# Mutational analysis of a minibinder against a DOG1 domain-containing protein

The target was a DOG1 domain-containing protein from Mesangiospermae.

Target sequence: MSEAPPKQVAIAMEKLGQAERIIADIQIDADCLLEALFISAGQPHQGNIKPIQVFVREHECMEQHFQDLQSLVLMK

Starting binder sequence: EEEEEEALEELASSSSSGSETETALESAETALENAVITLKVILDLFDAALKAIQNGGGGPKKIKPLLNKLRPVLAIIKQ

This is the structural model for those sequences.
């Protein structure tokens, strides 16, 4: 008779799954940002604007994913 | 990721009891809140790195200490 299970458990598991996916995206963003920092450090001159532009774009992506995660957590 | 996997394992072990399932869900919510705090720290460190680069003094001398601080925080998230 568990066919009338608590729907709250199913909803919570779905939210955990979404949070897991968002966290994975943030880990990818962090890896990209680390790579951009490493490339920037390997070119000591400041004429390498391409890594900086990549860094800015990835930072904005990470901020968006973080806000998505924060919003998901608050709905609880 | 590891915090979410741990919470799912708790749910499986307590799925035979509704009240124990609610306790496992609260543990998962706490783990998510901790993950948000940790990710905020990482985001702030990357923001500091961006500002250091944009101020024209973002050579390896300023970036390397930030990378060293990021490594342990990133390791926490991967758990």
């Amino acid at each position: 008779m568990s066919e009338a299970p608590p729907k709250q458990v199913a909803i919570a598991m779905e939210k955990l799954g979404q949070a897991e996916r968002i966290i994975a995206d943030i880990q990818i963003d962090a890896d990209c940002l680390l790579e951009a920092l490493f490339i920037s450090a390997g070119q000591p001159h400041q004429g390498n604007i391409k890594p900086i532009q990549v860094f800015v774009r990835e930072h904005e992506c990470m901020e968006q994913h973080f806000q998505d995660l924060q919003s998901l957590v608050l709905m609880k | 990721e590891e915090e979410e996997e741990e919470a799912l394992e708790e749910l499986a072990s307590s799925s035979s009891s509704g009240s124990e399932t609610e306790t496992a869900l609260e543990s998962a919510e706490t783990a998510l809140e901790n993950a948000v705090i940790t990710l905020k720290v990482i985001l702030d460190l990357f923001d500091a790195a961006l500002k250091a680069i944009q101020n024209g003094g973002g050579g390896p001398k300023k970036i390397k200490p930030l990378l060293n601080k990021l490594r342990p925080v990133l390791a926490i998230i991967k758990q």

All structures and outcomes described here were computational predictions, not laboratory measurements.

## 1. Glu1→Asn

The starting binder served as the first reference. Its N-terminal Glu1, which lay in a loop and grazed target Ile23, Ala24 and Gln27, was changed to asparagine. The design ranked about the same, and the reference was kept. Asn1 rested against target Ile23, and binder Glu29 gained a salt bridge to target Lys15, with no evident net benefit.

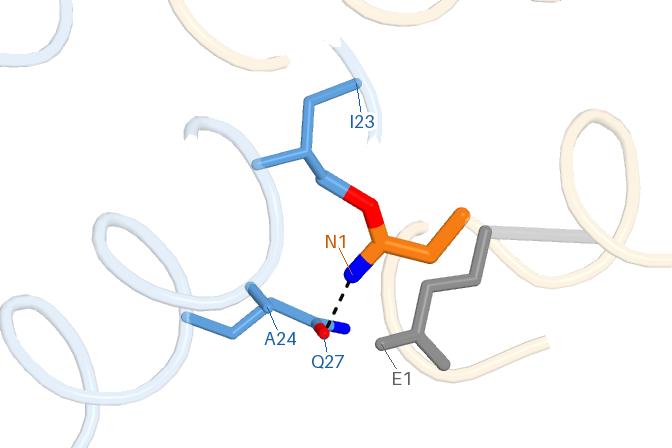
Glu1→Asn beside target Ile23, Ala24 and Gln27, with the old side chain in gray, the new one in orange and target residues in blue. The close-ups each come from a single predicted structure, whose polar contacts are dashed; the description keeps to bonds found in a majority of the models.

## 2. Phe46→Trp

Phe46, in the binder's second helix, sat among target Ala30, Leu33, Leu34, Leu37, Phe55 and Met62. With tryptophan in its place, the binder was predicted to bind worse, and the mutation was discarded. The complex could no longer be modelled with confidence. The larger indole probably did not fit this hydrophobic pocket.

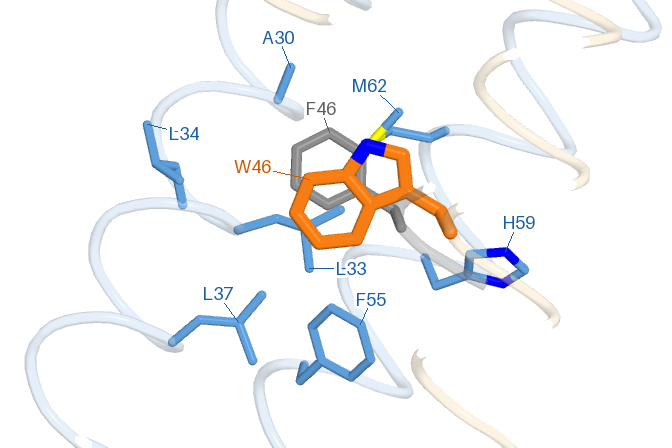
Phe46→Trp among target Ala30, Leu33, Leu34, Leu37, Phe55 and Met62.

## 3. Glu33→Tyr

Tyrosine replaced Glu33, a helix 2 residue in marginal contact with target Val73. Predicted affinity was essentially unchanged, so glutamate stayed. The ring found no consistent partner on the target, suggesting that this position lay too far toward the rim to bury an aromatic group.

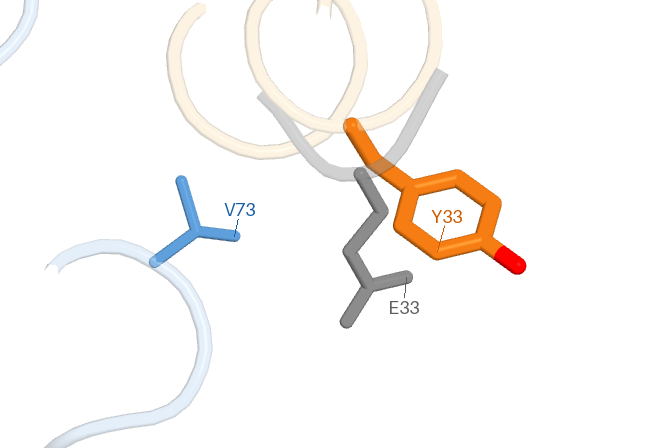
Glu33→Tyr near target Val73.

## 4. Leu43→Met

Leu43 of helix 2, which lay against target Met62, Glu63 and Phe66, was exchanged for methionine. The calculation had no clear preference, and leucine was retained. Methionine met the same target residues, although binder Val36 lost contact with target Val73, as did binder Ile42 with target Met62. The site appeared to accept either of these similarly sized nonpolar side chains.

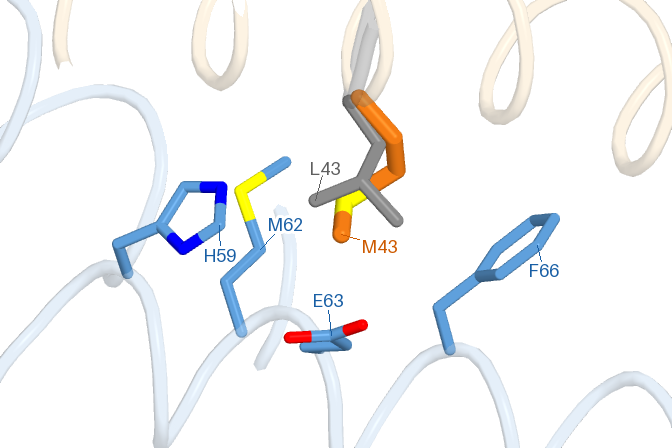
Leu43→Met with target His59, Met62, Glu63 and Phe66.

## 5. Leu50→Pro

Further along helix 2, Leu50 contacted target Phe55 and Val56. On its mutation to proline, predicted affinity fell sharply, and the design was dropped. No reliable binding arrangement emerged. Proline lacks the amide hydrogen needed for helical hydrogen bonding, so it probably distorted the helix as well as removing the leucine's contacts.

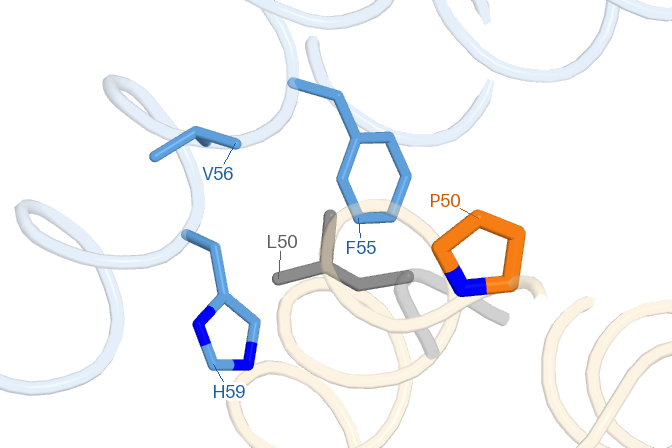
Leu50→Pro, with the variant superimposed on the reference pose, near target Phe55, Val56 and His59.

## 6. Leu50→Ile

The same leucine, adjoining target Phe55 and Val56, was next changed to isoleucine. This design ranked level with the reference and was not adopted. Ile50 lay against target Phe55 and His59. Nearby contacts shifted in both directions: binder Leu43 gained a backbone hydrogen bond with target His59, for example, while binder Phe46 lost target Phe55. Tolerance of this isomer suggested that proline's penalty had arisen mainly from the backbone.

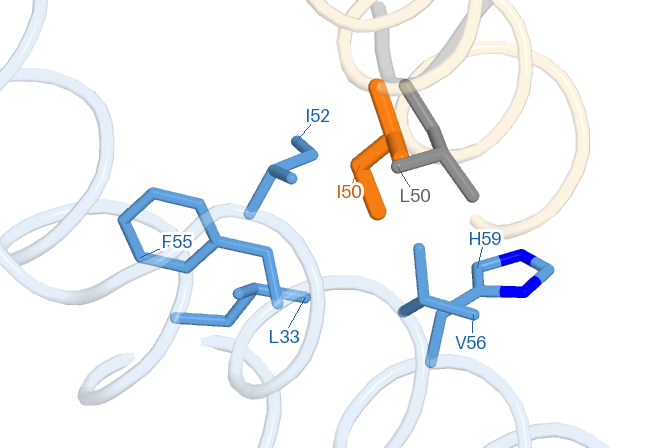
Leu50→Ile with target Ile52, Phe55, Val56 and His59.

## 7. Phe46→Gln

Glutamine was substituted for binder Phe46, whose ring occupied the pocket around target Leu33, Phe55 and Met62. The calculation disfavored the mutation, and phenylalanine was kept. The binder's placement became uncertain, plausibly because a polar amide is costly to bury among nonpolar groups that offer it few hydrogen bonds.

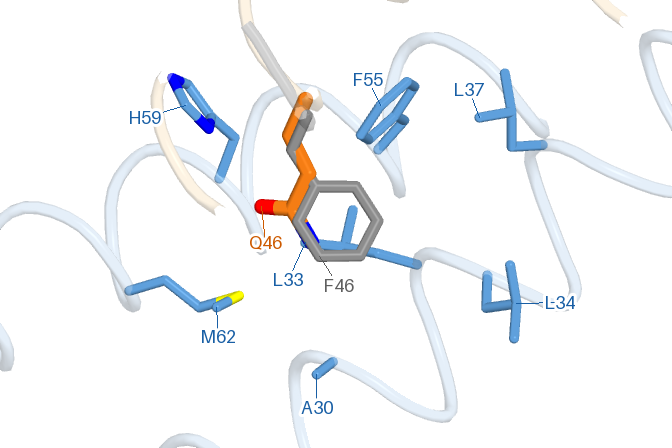
Phe46→Gln among target Leu33, Leu34, Leu37, Phe55 and Met62.

## 8. Ile77→Val

In the binder's third helix, Ile77 only brushed target Gln27. Shortening it to valine left predicted binding much as before, and the reference stood. Val77 settled against Gln27 and formed a backbone hydrogen bond with it, while binder Val36 lost target Val73. The deleted carbon apparently mattered little this close to the chain end.

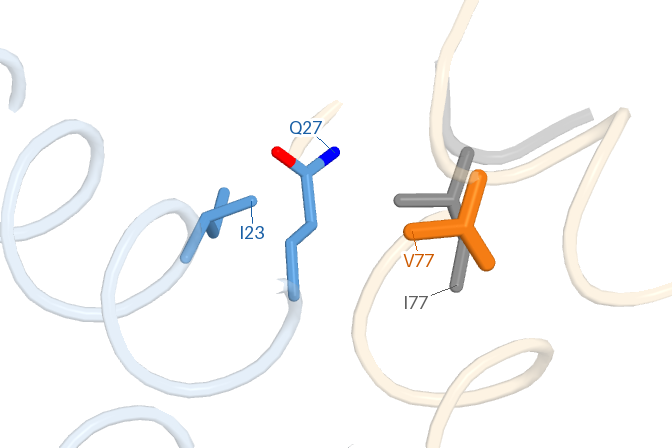
Ile77→Val near target Ile23 and Gln27.

## 9. Phe46→Met

Binder Phe46, held between the target's Ala30–Leu37 stretch and its Phe55 and Met62, was mutated to methionine. The design ranked worse and was set aside. It yielded no dependable model of the complex. Hydrophobicity alone thus seemed insufficient: together with the tryptophan and glutamine results, this pointed to a need for the size and flat shape of a phenyl ring.

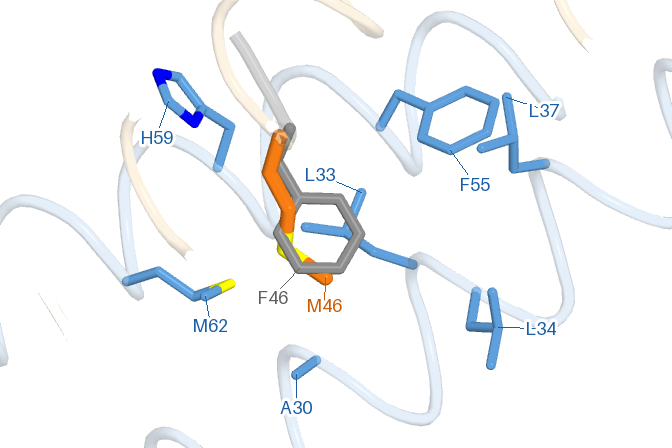
Phe46→Met among target Ala30, Leu33, Leu37, Phe55 and Met62.

## 10. Lys78→Glu

This mutation reversed the charge of Lys78, a helix 3 residue in slight contact with target Gln27. Predicted affinity held roughly steady, and lysine remained. Glu78 lay near the similarly charged target Asp31, and binder Ile42 lost target Met62. Solvent may have screened the repulsion at this nearly terminal position.

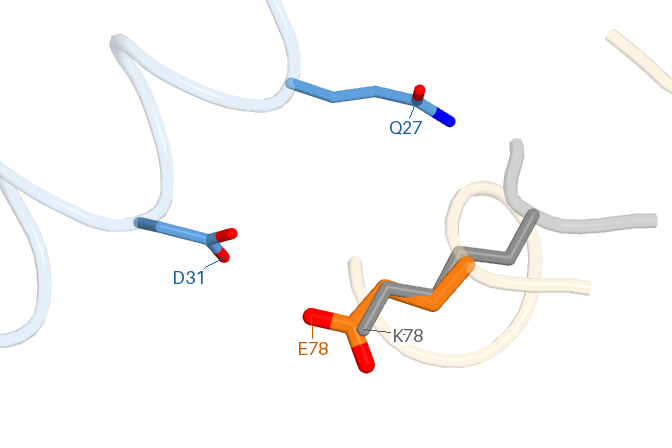
Lys78→Glu near target Gln27 and Asp31.

## 11. Lys40→His

Lys40 of helix 2, which leaned on target Phe66, was replaced by histidine. The mutation was neither favored nor disfavored and was not carried forward. Histidine preserved the Phe66 contact, though binder Val36 lost target Val73. An imidazole ring and lysine's aliphatic stem presumably covered the aromatic surface about equally well.

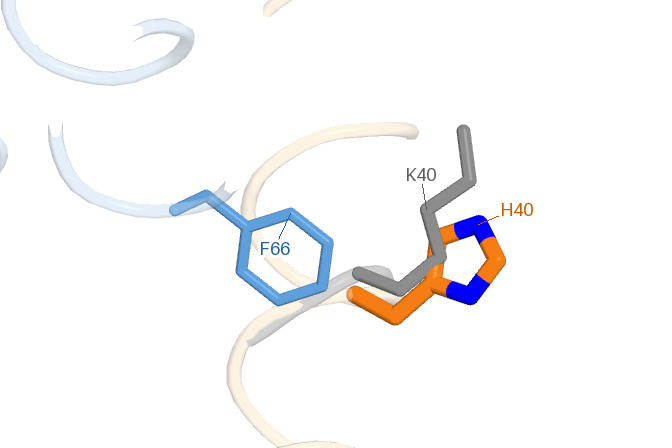
Lys40→His beside target Phe66.

## 12. Glu29→Trp

Tryptophan was introduced in helix 2 at Glu29, which scarcely reached target Lys76. The ranking hardly moved, leaving the reference in place. Trp29 spread across target Leu16, Leu72, Val73 and Lys76. Elsewhere, binder Glu22 and Leu25 gained contacts, whereas binder Thr21, Val36 and Ile42 lost some. The bulky ring may have redistributed packing without improving the overall fit.

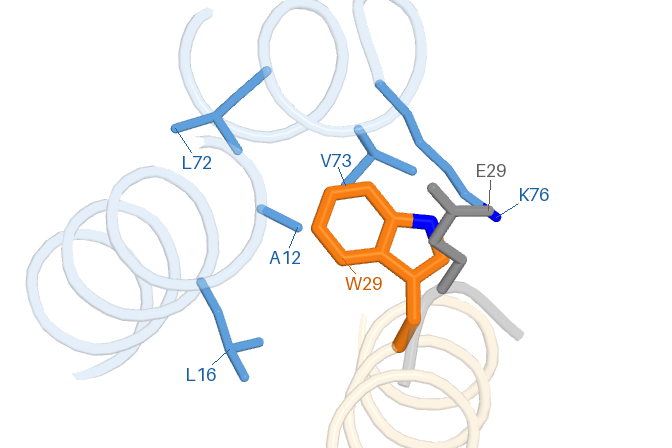
Glu29→Trp with target Leu16, Leu72, Val73 and Lys76.

## 13. Leu39→Trp

Leu39, midway along helix 2, touched target Ile26 and Phe66. Its replacement by tryptophan was predicted to strengthen binding, and this design became the reference. Trp39 kept those partners and also reached target Gln27 and Met62. Binder Leu32 and Val36 picked up target Lys15 and Gln70, respectively, while binder Leu25 and Ile42 lost target Ala12 and Met62. The indole probably filled space that leucine had left open, room that seemed lacking at binder position 46.

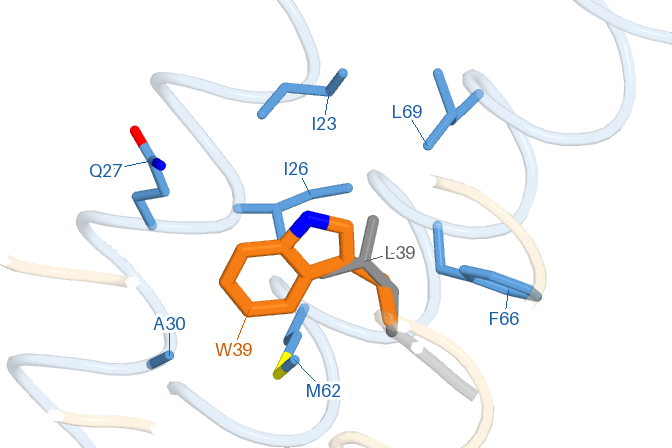
Leu39→Trp among target Ile26, Gln27, Met62 and Phe66.

## 14. Glu2→Pro

In the Trp39 background, proline replaced Glu2, which began helix 1 and had no persistent contact with the target. Predicted affinity rose, and the mutation joined the reference. Pro2 was likewise without a stable partner, and binder Phe46 lost target Leu37, so the contacts did not explain the gain. Proline is well accommodated at the start of a helix and may have stiffened this end.

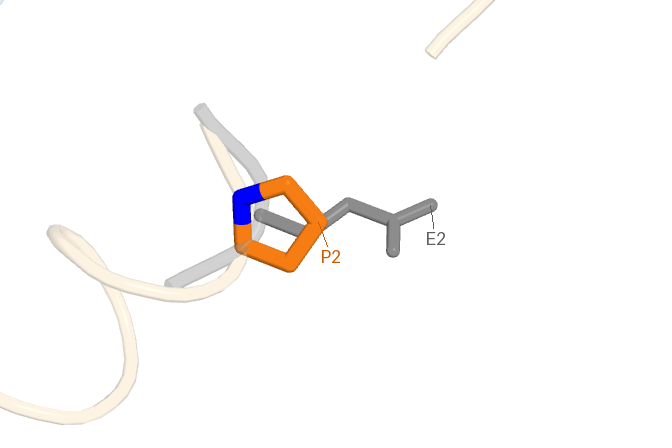
Glu2→Pro, with no target residue near enough to be shown.

## 15. Leu25→Val

Leu25 of helix 2, now only skimming target Gln8 and Ala12, was changed to valine. The design was predicted to bind about as well as the reference, which was retained. Val25 sat against target Ala12, while binder Leu11 lost target Val9. These small changes may have offset each other.

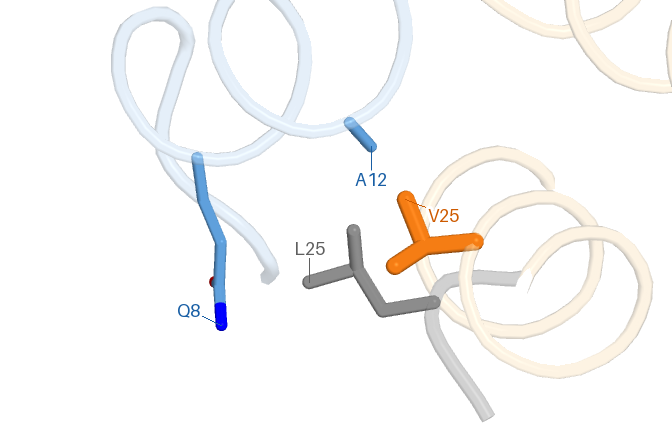
Leu25→Val near target Gln8 and Ala12.

## 16. Leu11→Pro

In the reference, Leu11 of helix 1 lay against target Val9, Ala12 and Met13. Proline at this position was predicted to weaken binding and was rejected. Pro11 had no lasting contact with the target. Binder Leu8 also lost target Leu16, and binder Ile77 lost target Ala30, although binder Leu25 took up Val9 and Ala12 on the target. Removal of a hydrophobic contact and disruption of helix 1 were both plausible causes.

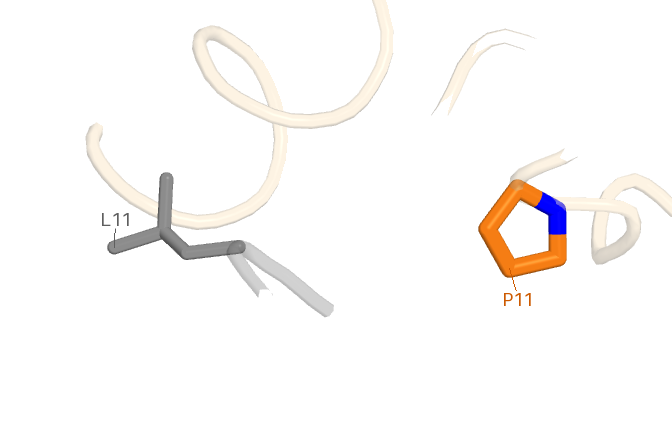
Leu11→Pro, with the earlier binder superimposed on the new pose and no target residue near enough to be shown.

## 17. Ala49→Ile

Ala49 of helix 2, in only glancing contact with target Phe55 in the reference, was enlarged to isoleucine. The calculation favored this design, making it the new reference. Ile49 engaged target Leu37 and Phe55, although binder Leu70 lost target Leu34. The branched side chain likely filled a hydrophobic gap that a methyl group could not span.

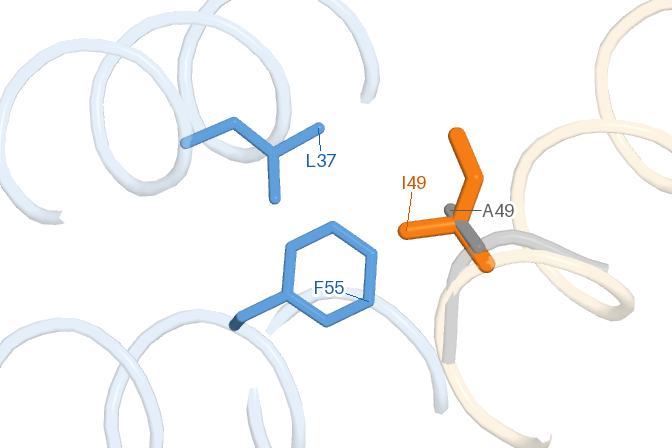
Ala49→Ile beside target Leu37 and Phe55.

## 18. Ile49→Tyr

Binder Ile49, seated against target Leu37 and Phe55, was then mutated to tyrosine. The design ranked far worse, so isoleucine was kept. Tyr49 had the same partners, but the salt bridge from binder Glu29 to target Lys15 disappeared, as did the contact of binder Pro60 with target Ala41. Binder Ile42 regained target Met62, and binder Asp47 no longer lay near the like-charged target Glu63, yet these changes did not compensate. The long, hydroxyl-bearing ring may have overfilled the site and shifted the binder.

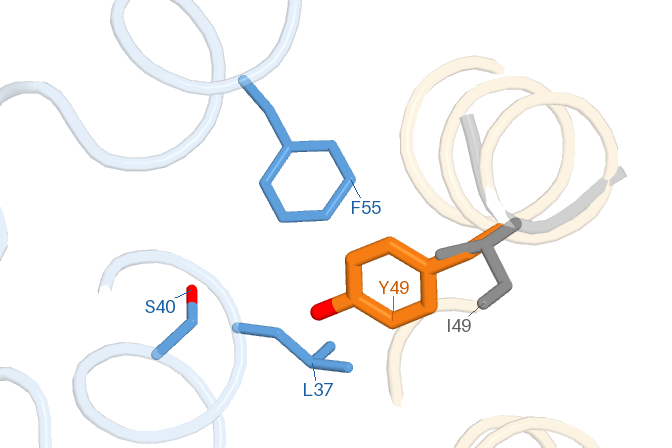
Ile49→Tyr with target Leu37, Ser40 and Phe55.

## The final design and the target's preferences

The best design was design 17, which combined Glu2→Pro, Leu39→Trp and Ala49→Ile. It ranked far better than the starting binder, and its interface was predicted with confidence.

Final sequence: EPEEEEALEELASSSSSGSETETALESAETALENAVITWKVILDLFDAILKAIQNGGGGPKKIKPLLNKLRPVLAIIKQ

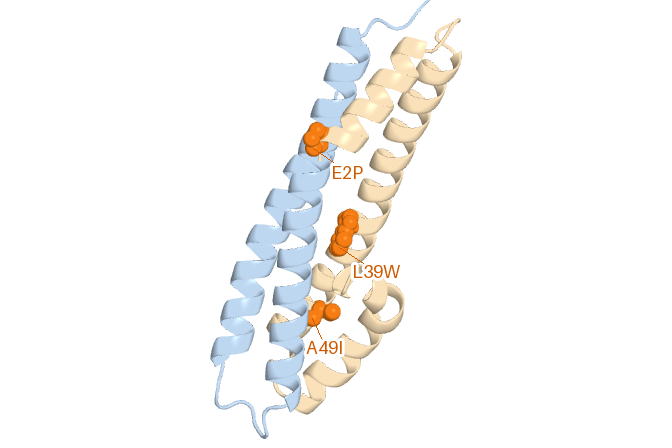
The final complex, with the target in pale blue, the binder in pale orange and side chains that differ from the start as orange spheres.

The modelled interface was largely hydrophobic and rested on binder helix 2. Its Leu32, Val36, Trp39 and Leu43 covered a target surface that included Leu16, Ile26, Met62, Phe66 and Val73, while binder Phe46, Ile49 and Leu50 gathered around target Phe55. From helix 3, Pro60, Ile63, Leu67 and Leu74, none of which was mutated, contacted target residues including Leu34, Leu37, Phe38 and Ala41. Binder Glu29 and Lys78 formed salt bridges with target Lys15 and Asp31, respectively, although replacing either in the starting binder had made little difference.

The predictions favored nonpolar side chains matched in size to each site: on the binder, tryptophan at 39, phenylalanine at 46 and isoleucine at 49. They accepted leucine or methionine at 43 and leucine or isoleucine at 50, and preferred proline at 2 for reasons the contacts left unclear. They disfavored larger, polar or flexible replacements for Phe46, tyrosine at 49, and proline within the helices at 11 and 50. Mutations at the rim generally left predicted affinity unchanged, even when they added contacts.